Researcher: The residue that stands out at this site is a phenylalanine, an aromatic side chain on a strand with several aspartates around it. What protein is it on, and what is meant to bind there?

Modeller: The target is a bacterial GLPGLI family protein, possibly one domain of it. The binder is a nanobody, a single antibody domain that makes contact mainly through three loops, CDR1 to CDR3. Everything here, structures and outcomes alike, is computed; no binding has been measured.

Researcher: These are the two starting sequences, each numbered straight through from its first residue.
Target: MSRKKTFDDGSYVEWVDRETLKYTSGDFSVLVWVDFEPGLFSGGRIIKASSIKNWDAKPAGSPATIDEDIKQDIINKIQQYYKSFKKKYRVEKSSD
Starting nanobody: EVQLVESGGGLVQAGGSLRLSCVASGIPSSLLGVAWYRQPPGNERDWVATILGRFILKADSVKGRFTVSRDNAKNTLYLQMNSLEPEDTATYYCWDQLRKIWGQGTLVTVSS

Modeller: The phenylalanine is the target's Phe28. Near it lie target Asp27, Trp55 and Ile70, with Asp8, Asp9, Asp69 and Asp73 adding negative charge. The starting nanobody is the first baseline.

Researcher: Begin in CDR2, where the binder's Leu57 packs against target Phe28. What does Leu57→Tyr do?

Modeller: Predicted binding is much weaker, so the baseline stays. Tyr57 actually gains contacts: it packs on target Phe28, Trp55 and Ile70 and hydrogen-bonds to Trp55 and to the backbone of Thr65 and Asp67. Meanwhile the binder's Leu52 loses its packing on target Ile70. The larger ring may crowd its neighbor, but the contact list alone doesn't account for so large a drop.

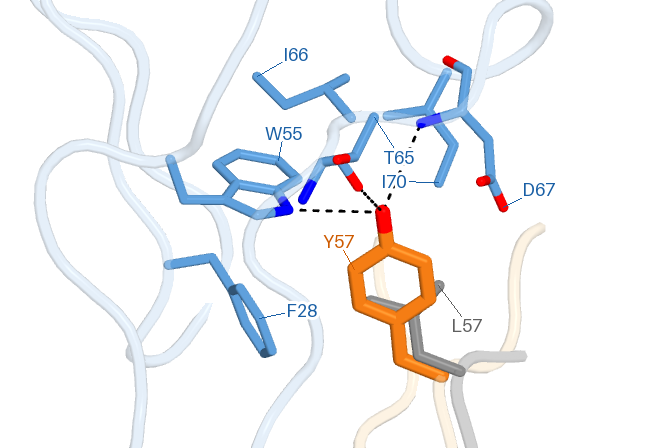
Leu57→Tyr near target Phe28, Trp55 and Ile70, with the old side chain gray, the new one orange and the target blue. Throughout, dashed lines are the polar contacts of just the one model drawn; only those that persist from model to model count as bonds in the text.

Researcher: Now CDR3. The binder's Gln97 packs on target Gly26 and Asp27 and hydrogen-bonds to the backbone of Asp27. What about Gln97→Met?

Modeller: This mutant is less likely to bind, by the model, and the baseline is unchanged. Met97 keeps only the packing on target Gly26. A plausible reason is polarity: methionine's side chain can't replace the lost hydrogen bond.

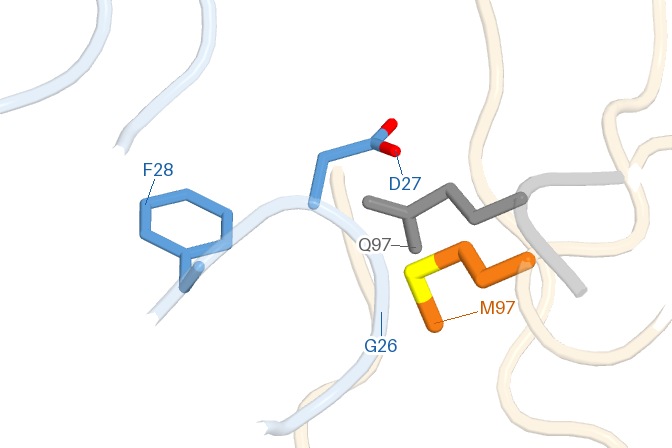
Gln97→Met beside target Gly26, Asp27 and Phe28.

Researcher: Gly53, in CDR2, has no side chain and only grazes target Asp9. Does Gly53→Tyr use that space?

Modeller: It is predicted to bind far more weakly, and the baseline holds. Tyr53 does pack on target Asp9, but the binder's Leu52 again loses target Ile70. Probably a bulky side chain is hard to fit where glycine was.

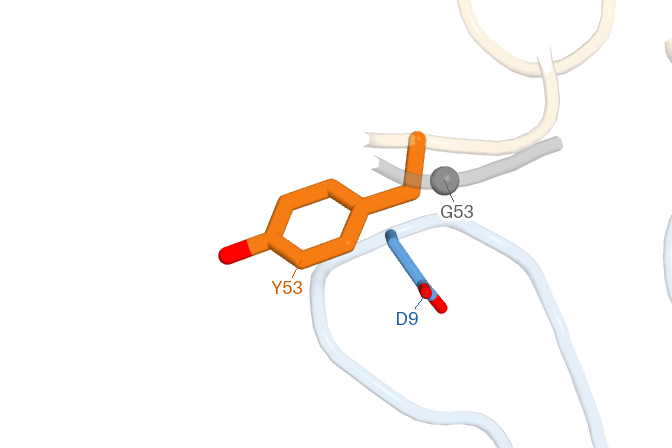
Gly53→Tyr facing target Asp9.

Researcher: The next mutant has two changes in CDR2. Thr50→Ser trims a residue that packs on target Phe28, and Arg54→Lys swaps one positive side chain for another at a salt bridge with target Asp73. What happens?

Modeller: Predicted affinity is higher, and this mutant becomes the baseline. The contacts don't say why. Ser50 only brushes Phe28, and Lys54 has no steady contact in this model. The binder's Leu52 loses target Ile70, Gln97 loses its hydrogen bond to Asp27, and Lys100 loses its salt bridge with that same aspartate. In return, the binder's Leu32 reaches target Gly10 and its Trp47 reaches Phe28. The two changes came together, so neither can be credited alone.

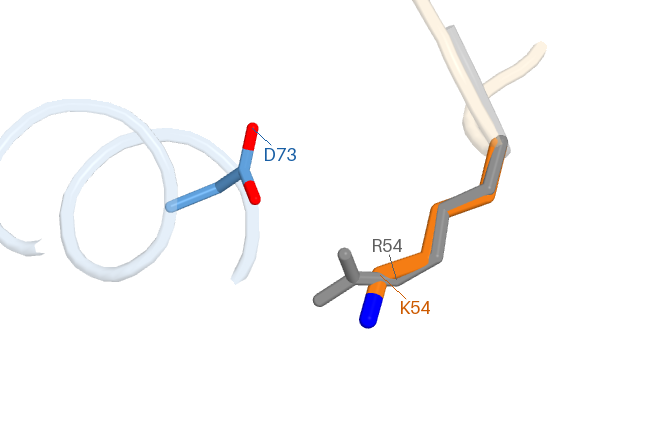
Arg54→Lys near target Asp73.

Researcher: From that baseline, Ser50→Ile puts a greasy side chain near target Phe28, and Gly53→His puts a ring near target Asp9. How does the pair do?

Modeller: Much worse: predicted binding is far weaker, and the baseline remains. Yet both new residues make the contacts one might hope for, Ile50 on Phe28 and His53 on Asp9. The binder's Lys100 even regains its salt bridge with target Asp27, and Gln97 hydrogen-bonds to the backbone of Ser25 and Asp27, though it no longer packs on Asp27. Added bulk is a possible cause, since tyrosine at position 53 also fared badly, but this pair can't separate the two changes.

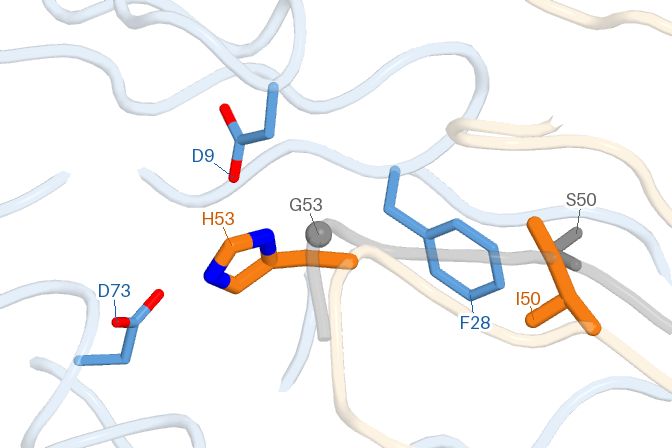
Ser50→Ile and Gly53→His near target Asp9, Phe28 and Asp73.

Researcher: Back to CDR3, where the baseline's Gln97 now packs on target Gly26 and Asp27 without a hydrogen bond. What does Gln97→His bring?

Modeller: Predicted affinity is about level, so the baseline keeps Gln97. His97 holds the same packing and adds hydrogen bonds to target Asp27 and to the backbone of Gly26. Those extra polar contacts bring no predicted gain, and the model gives no clear reason.

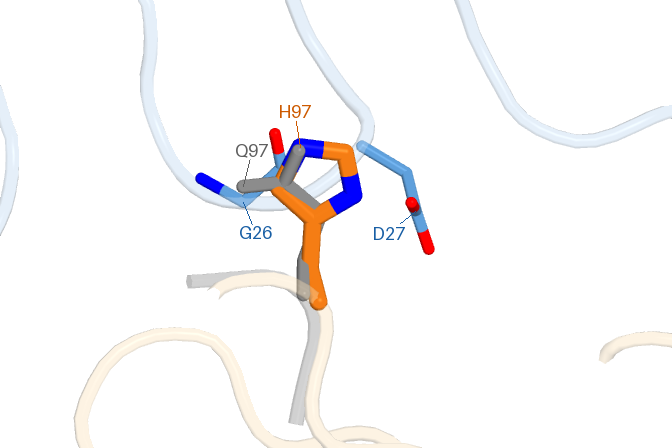
Gln97→His beside target Gly26 and Asp27.

Researcher: In CDR1, the binder's Gly33 just touches target Gly26. What follows from Gly33→Leu?

Modeller: The mutant is more likely to bind, by the model, and it becomes the baseline. Leu33 packs on target Gly10 and Gly26, where glycine had almost nothing to offer. Elsewhere, Ser50 packs on target Phe28, Gln97 recovers its hydrogen bond to the backbone of Asp27, and Lys100 recovers its salt bridge there; only Leu32's contact with Gly10 goes. The likely benefit is a nonpolar side chain filling space against the strands.

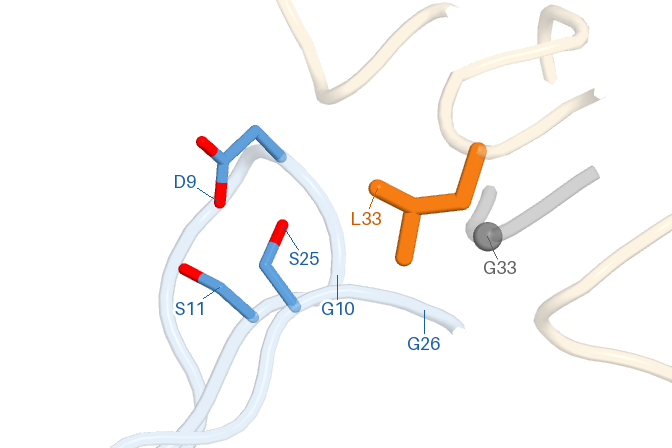
Gly33→Leu against target Gly10, Ser25 and Gly26.

Researcher: Another pair: Leu32→Asn in CDR1, at a residue that packs on target Asp9, and Gln97→Met in CDR3, this time with Leu33 present. Which way does it go?

Modeller: Up. Predicted binding is stronger, and this double mutant is the new baseline. Asn32 still packs on Asp9, and may suit that charged neighbor better than leucine because it is polar. Met97 gives up the hydrogen bond but now packs on both Gly26 and Asp27 of the target. Leu33 adds Ser25, while Ser50 loses Phe28. Gln97→Met alone was unfavorable in the starting design, so its effect may depend on its surroundings; the pair doesn't show which change helps.

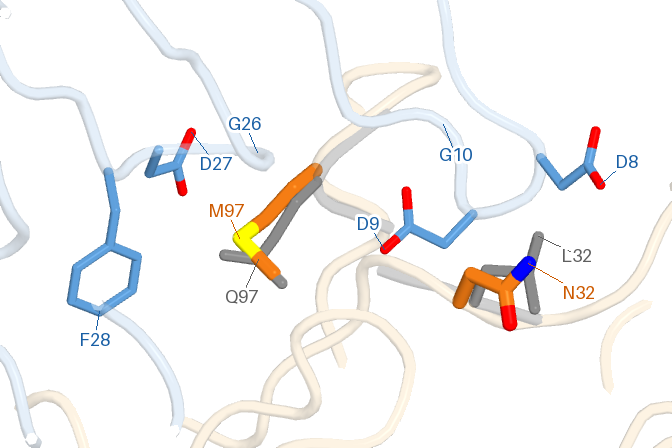
Leu32→Asn and Gln97→Met near target Asp9, Gly26 and Asp27.

Researcher: Leu33 now packs on target Gly10, Ser25 and Gly26. Would Leu33→Tyr, larger and able to hydrogen-bond, improve on it?

Modeller: No, it is predicted to bind more weakly, and the baseline keeps Leu33. Tyr33 packs on target Asp9, Gly10, Ser11, Ser25 and Gly26, with hydrogen bonds to Asp9 and to the backbone of Asp9 and Ser11. But the binder's Asn32 loses its own packing on Asp9. Tyrosine's size may be displacing that neighbor.

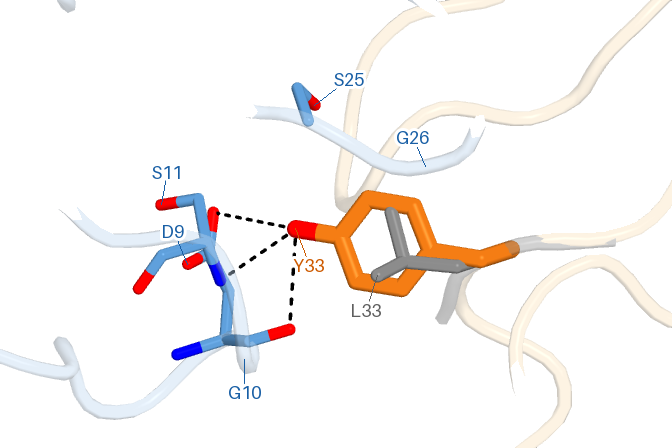
Leu33→Tyr among target Asp9, Gly10, Ser11, Ser25 and Gly26.

Researcher: Next, two aromatic residues become asparagine. Phe55→Asn is in CDR2, where Phe55 packs on target Asp69, Ile70 and Asp73; Trp95→Asn is in CDR3, where Trp95 hydrogen-bonds to target Asp27. What is the effect?

Modeller: Predicted affinity is lower, and the baseline stands. Asn55 keeps Ile70 and gains a hydrogen bond to Asp73, but loses the packing on Asp69. Asn95 hardly meets Asp27, and the binder's Lys100 loses its salt bridge there. Lys54 now packs on Asp73, while Leu33 loses Gly26. Losing two large aromatic surfaces is a reasonable explanation, with the blame unassigned between them.

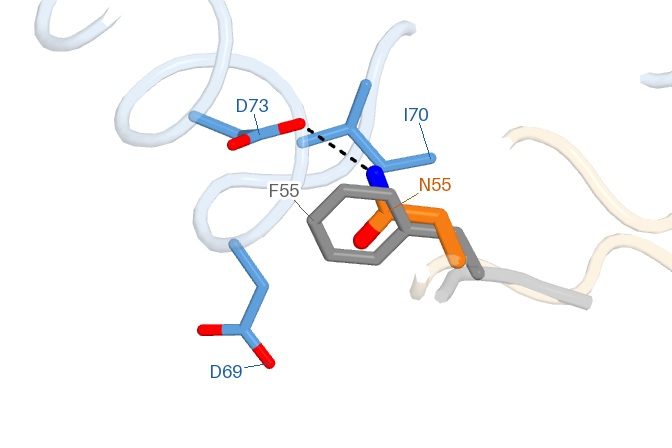
Phe55→Asn near target Asp69, Ile70 and Asp73.

Researcher: Staying nonpolar in CDR2, Leu52→Val shortens the residue on target Phe28, and Phe55→Ile replaces the ring over the helix. Is that tolerated?

Modeller: It isn't: the mutant is far less likely to bind, by the model, so the baseline is kept. The model doesn't place this complex confidently, so there are no new contacts worth reading. Both changes remove nonpolar bulk, which may matter, but they can't be told apart.

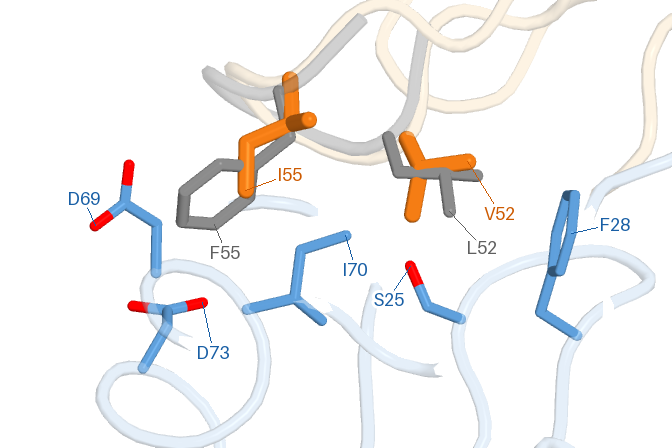
Leu52→Val and Phe55→Ile near target Phe28, Asp69, Ile70 and Asp73.

Researcher: What if Leu33→Val trims the CDR1 residue and Trp95→Pro removes the CDR3 ring?

Modeller: Predicted binding is weaker, and the baseline is retained. Neither Val33 nor Pro95 makes a steady contact with the target. Binder residues Asn32, Met97 and Lys100 lose their contacts with Asp9, Gly26 and Asp27 respectively. In partial exchange, Leu31 packs on target Asp9 and Gly10, and Tyr37 hydrogen-bonds to Asp27. Proline can't supply tryptophan's hydrogen bond, though the share owed to each change is unknown.

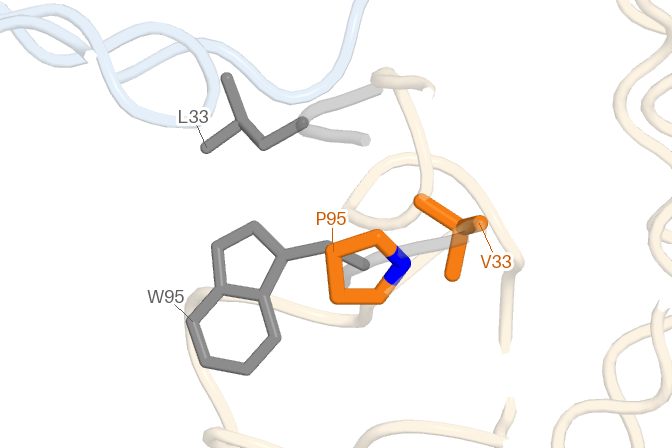
Leu33→Val and Trp95→Pro, with the old binder laid onto the new pose and no target residue close enough to be drawn.

Researcher: Lys58, at the end of CDR2, only grazes target Pro63. Does Lys58→Ile matter?

Modeller: Hardly; predicted affinity is about the same, and the baseline keeps Lys58. Ile58 grazes Pro63 just as lightly, and Ser50 picks up packing on target Phe28. A residue this far from the target probably has little influence.

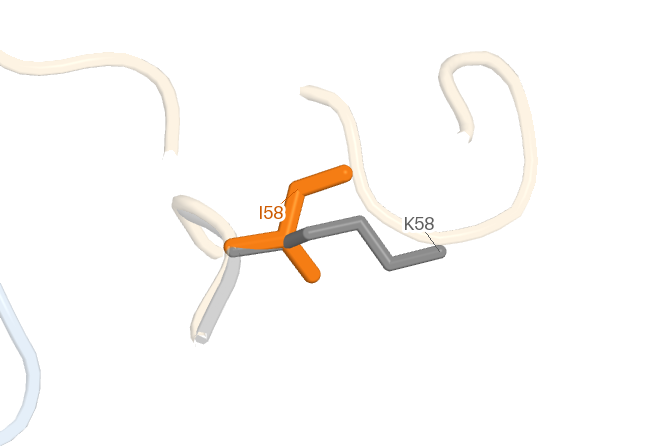
Lys58→Ile, with no target residue close enough to be drawn.

Researcher: Leu33→Phe adds a ring in CDR1, while Phe55→Leu removes one in CDR2. How does that trade look?

Modeller: Very unfavorable. The mutant is predicted to bind much more weakly, and the baseline doesn't move. Again the model has no trustworthy placement, so its contacts explain nothing. An aromatic residue at 33 may be too large and leucine at 55 a poor stand-in for phenylalanine, but the pair leaves both points open.

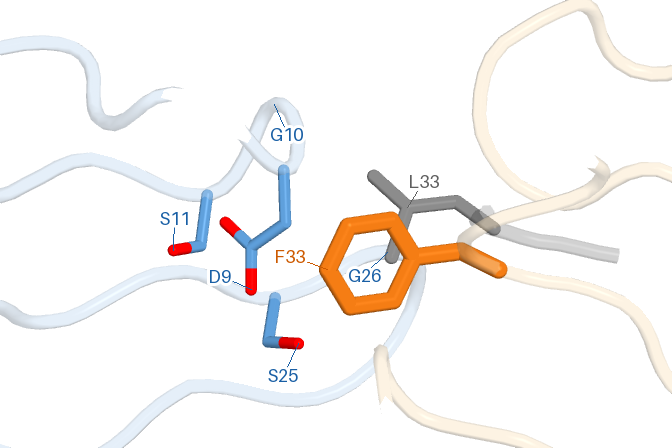
Leu33→Phe near target Asp9, Gly10, Ser11, Ser25 and Gly26.

Researcher: And Phe55→His by itself, which keeps a ring but makes it polar?

Modeller: No real change in predicted binding, so Phe55 stays in the baseline. His55 packs on target Asp69 and Ile70 and hydrogen-bonds to Asp69 and Asp73. Polar contacts with the aspartates may make up for the less greasy ring.

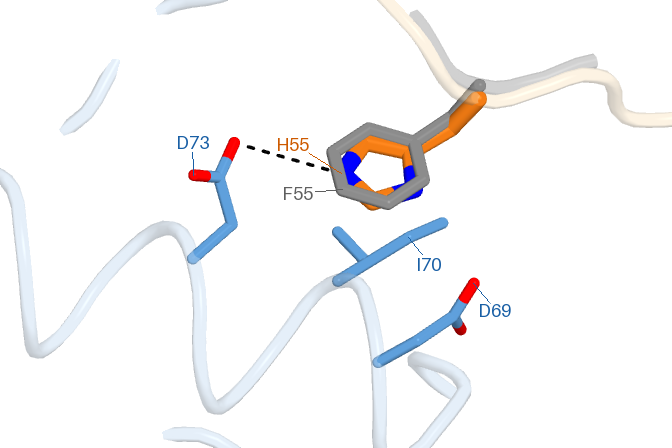
Phe55→His near target Asp69, Ile70 and Asp73.

Researcher: With so many aspartates nearby, what does Leu33→Lys do when combined with Trp95→Gly?

Modeller: Predicted affinity is far lower, and the baseline is unchanged. Lys33 packs only on target Gly26, and Gly95 has no steady contact. The binder's Met97 loses Gly26 and Lys100 loses its salt bridge with Asp27, while Leu52 gains Trp55. Lysine forms no salt bridge here, so its charge appears to buy nothing, though the loss of tryptophan may count as much.

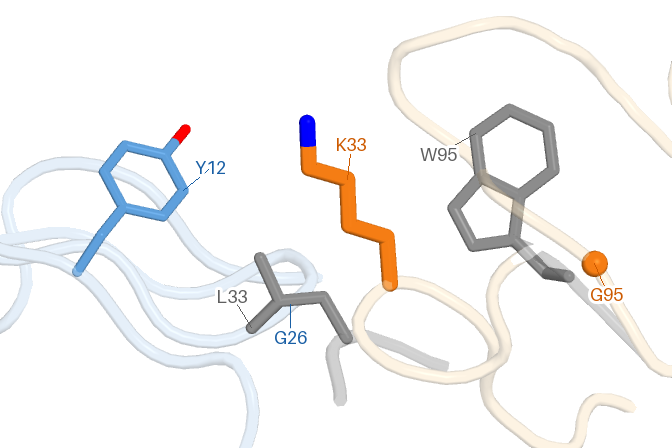
Leu33→Lys and Trp95→Gly near target Tyr12 and Gly26, with the old binder laid onto the new pose.

Researcher: Which design leads overall, then?

Modeller: The baseline set by Leu32→Asn with Gln97→Met. It also carries Gly33→Leu, Thr50→Ser and Arg54→Lys, and its predicted binding is far stronger than the starting design's.
Final nanobody: EVQLVESGGGLVQAGGSLRLSCVASGIPSSLNLVAWYRQPPGNERDWVASILGKFILKADSVKGRFTVSRDNAKNTLYLQMNSLEPEDTATYYCWDMLRKIWGQGTLVTVSS

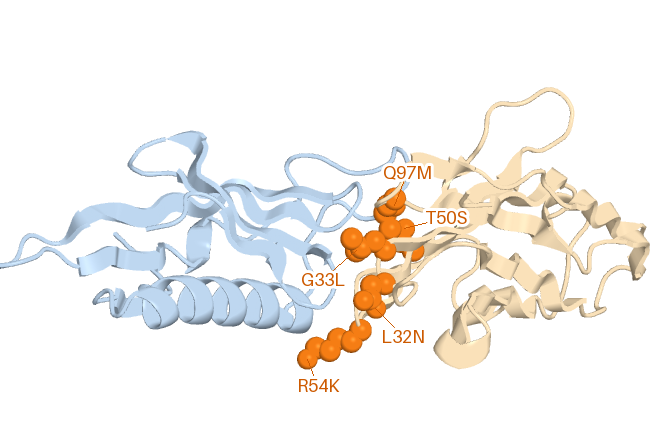
The whole final complex, with the target pale blue, the binder pale orange and the side chains that differ from the start as orange spheres.

Researcher: What does this target want from a binder?

Modeller: The predictions favor a mid-sized nonpolar side chain at binder position 33, against target Gly10, Ser25 and Gly26. Leucine beats glycine and tyrosine there in single changes; valine, phenylalanine and lysine also lose, but only in pairs. Position 55 favors a ring over target Asp69, Ile70 and Asp73: phenylalanine and histidine are about equal, while asparagine, isoleucine and leucine all fall in paired mutants. Trp95, which hydrogen-bonds to target Asp27, looks worth keeping, since every mutant without it does worse, though always with a second change.

Researcher: And the remaining positions?

Modeller: Leu57 on target Phe28 should stay modest in size, and Gly53 should stay small. Position 97 depends on context: methionine loses alone in the starting design but belongs to the winning pair with Asn32. Ser50 and Lys54 help as a pair, for reasons the contacts leave unclear. In the final model Lys54 and Lys100 form salt bridges with target Asp73 and Asp27, and Trp47 packs on Pro59, Gly61, Ser62 and Pro63, but neither Lys100 nor Trp47 was ever varied. The main thing to avoid is judging a change by its contact count: several mutants here gain contacts and are still predicted to bind more weakly.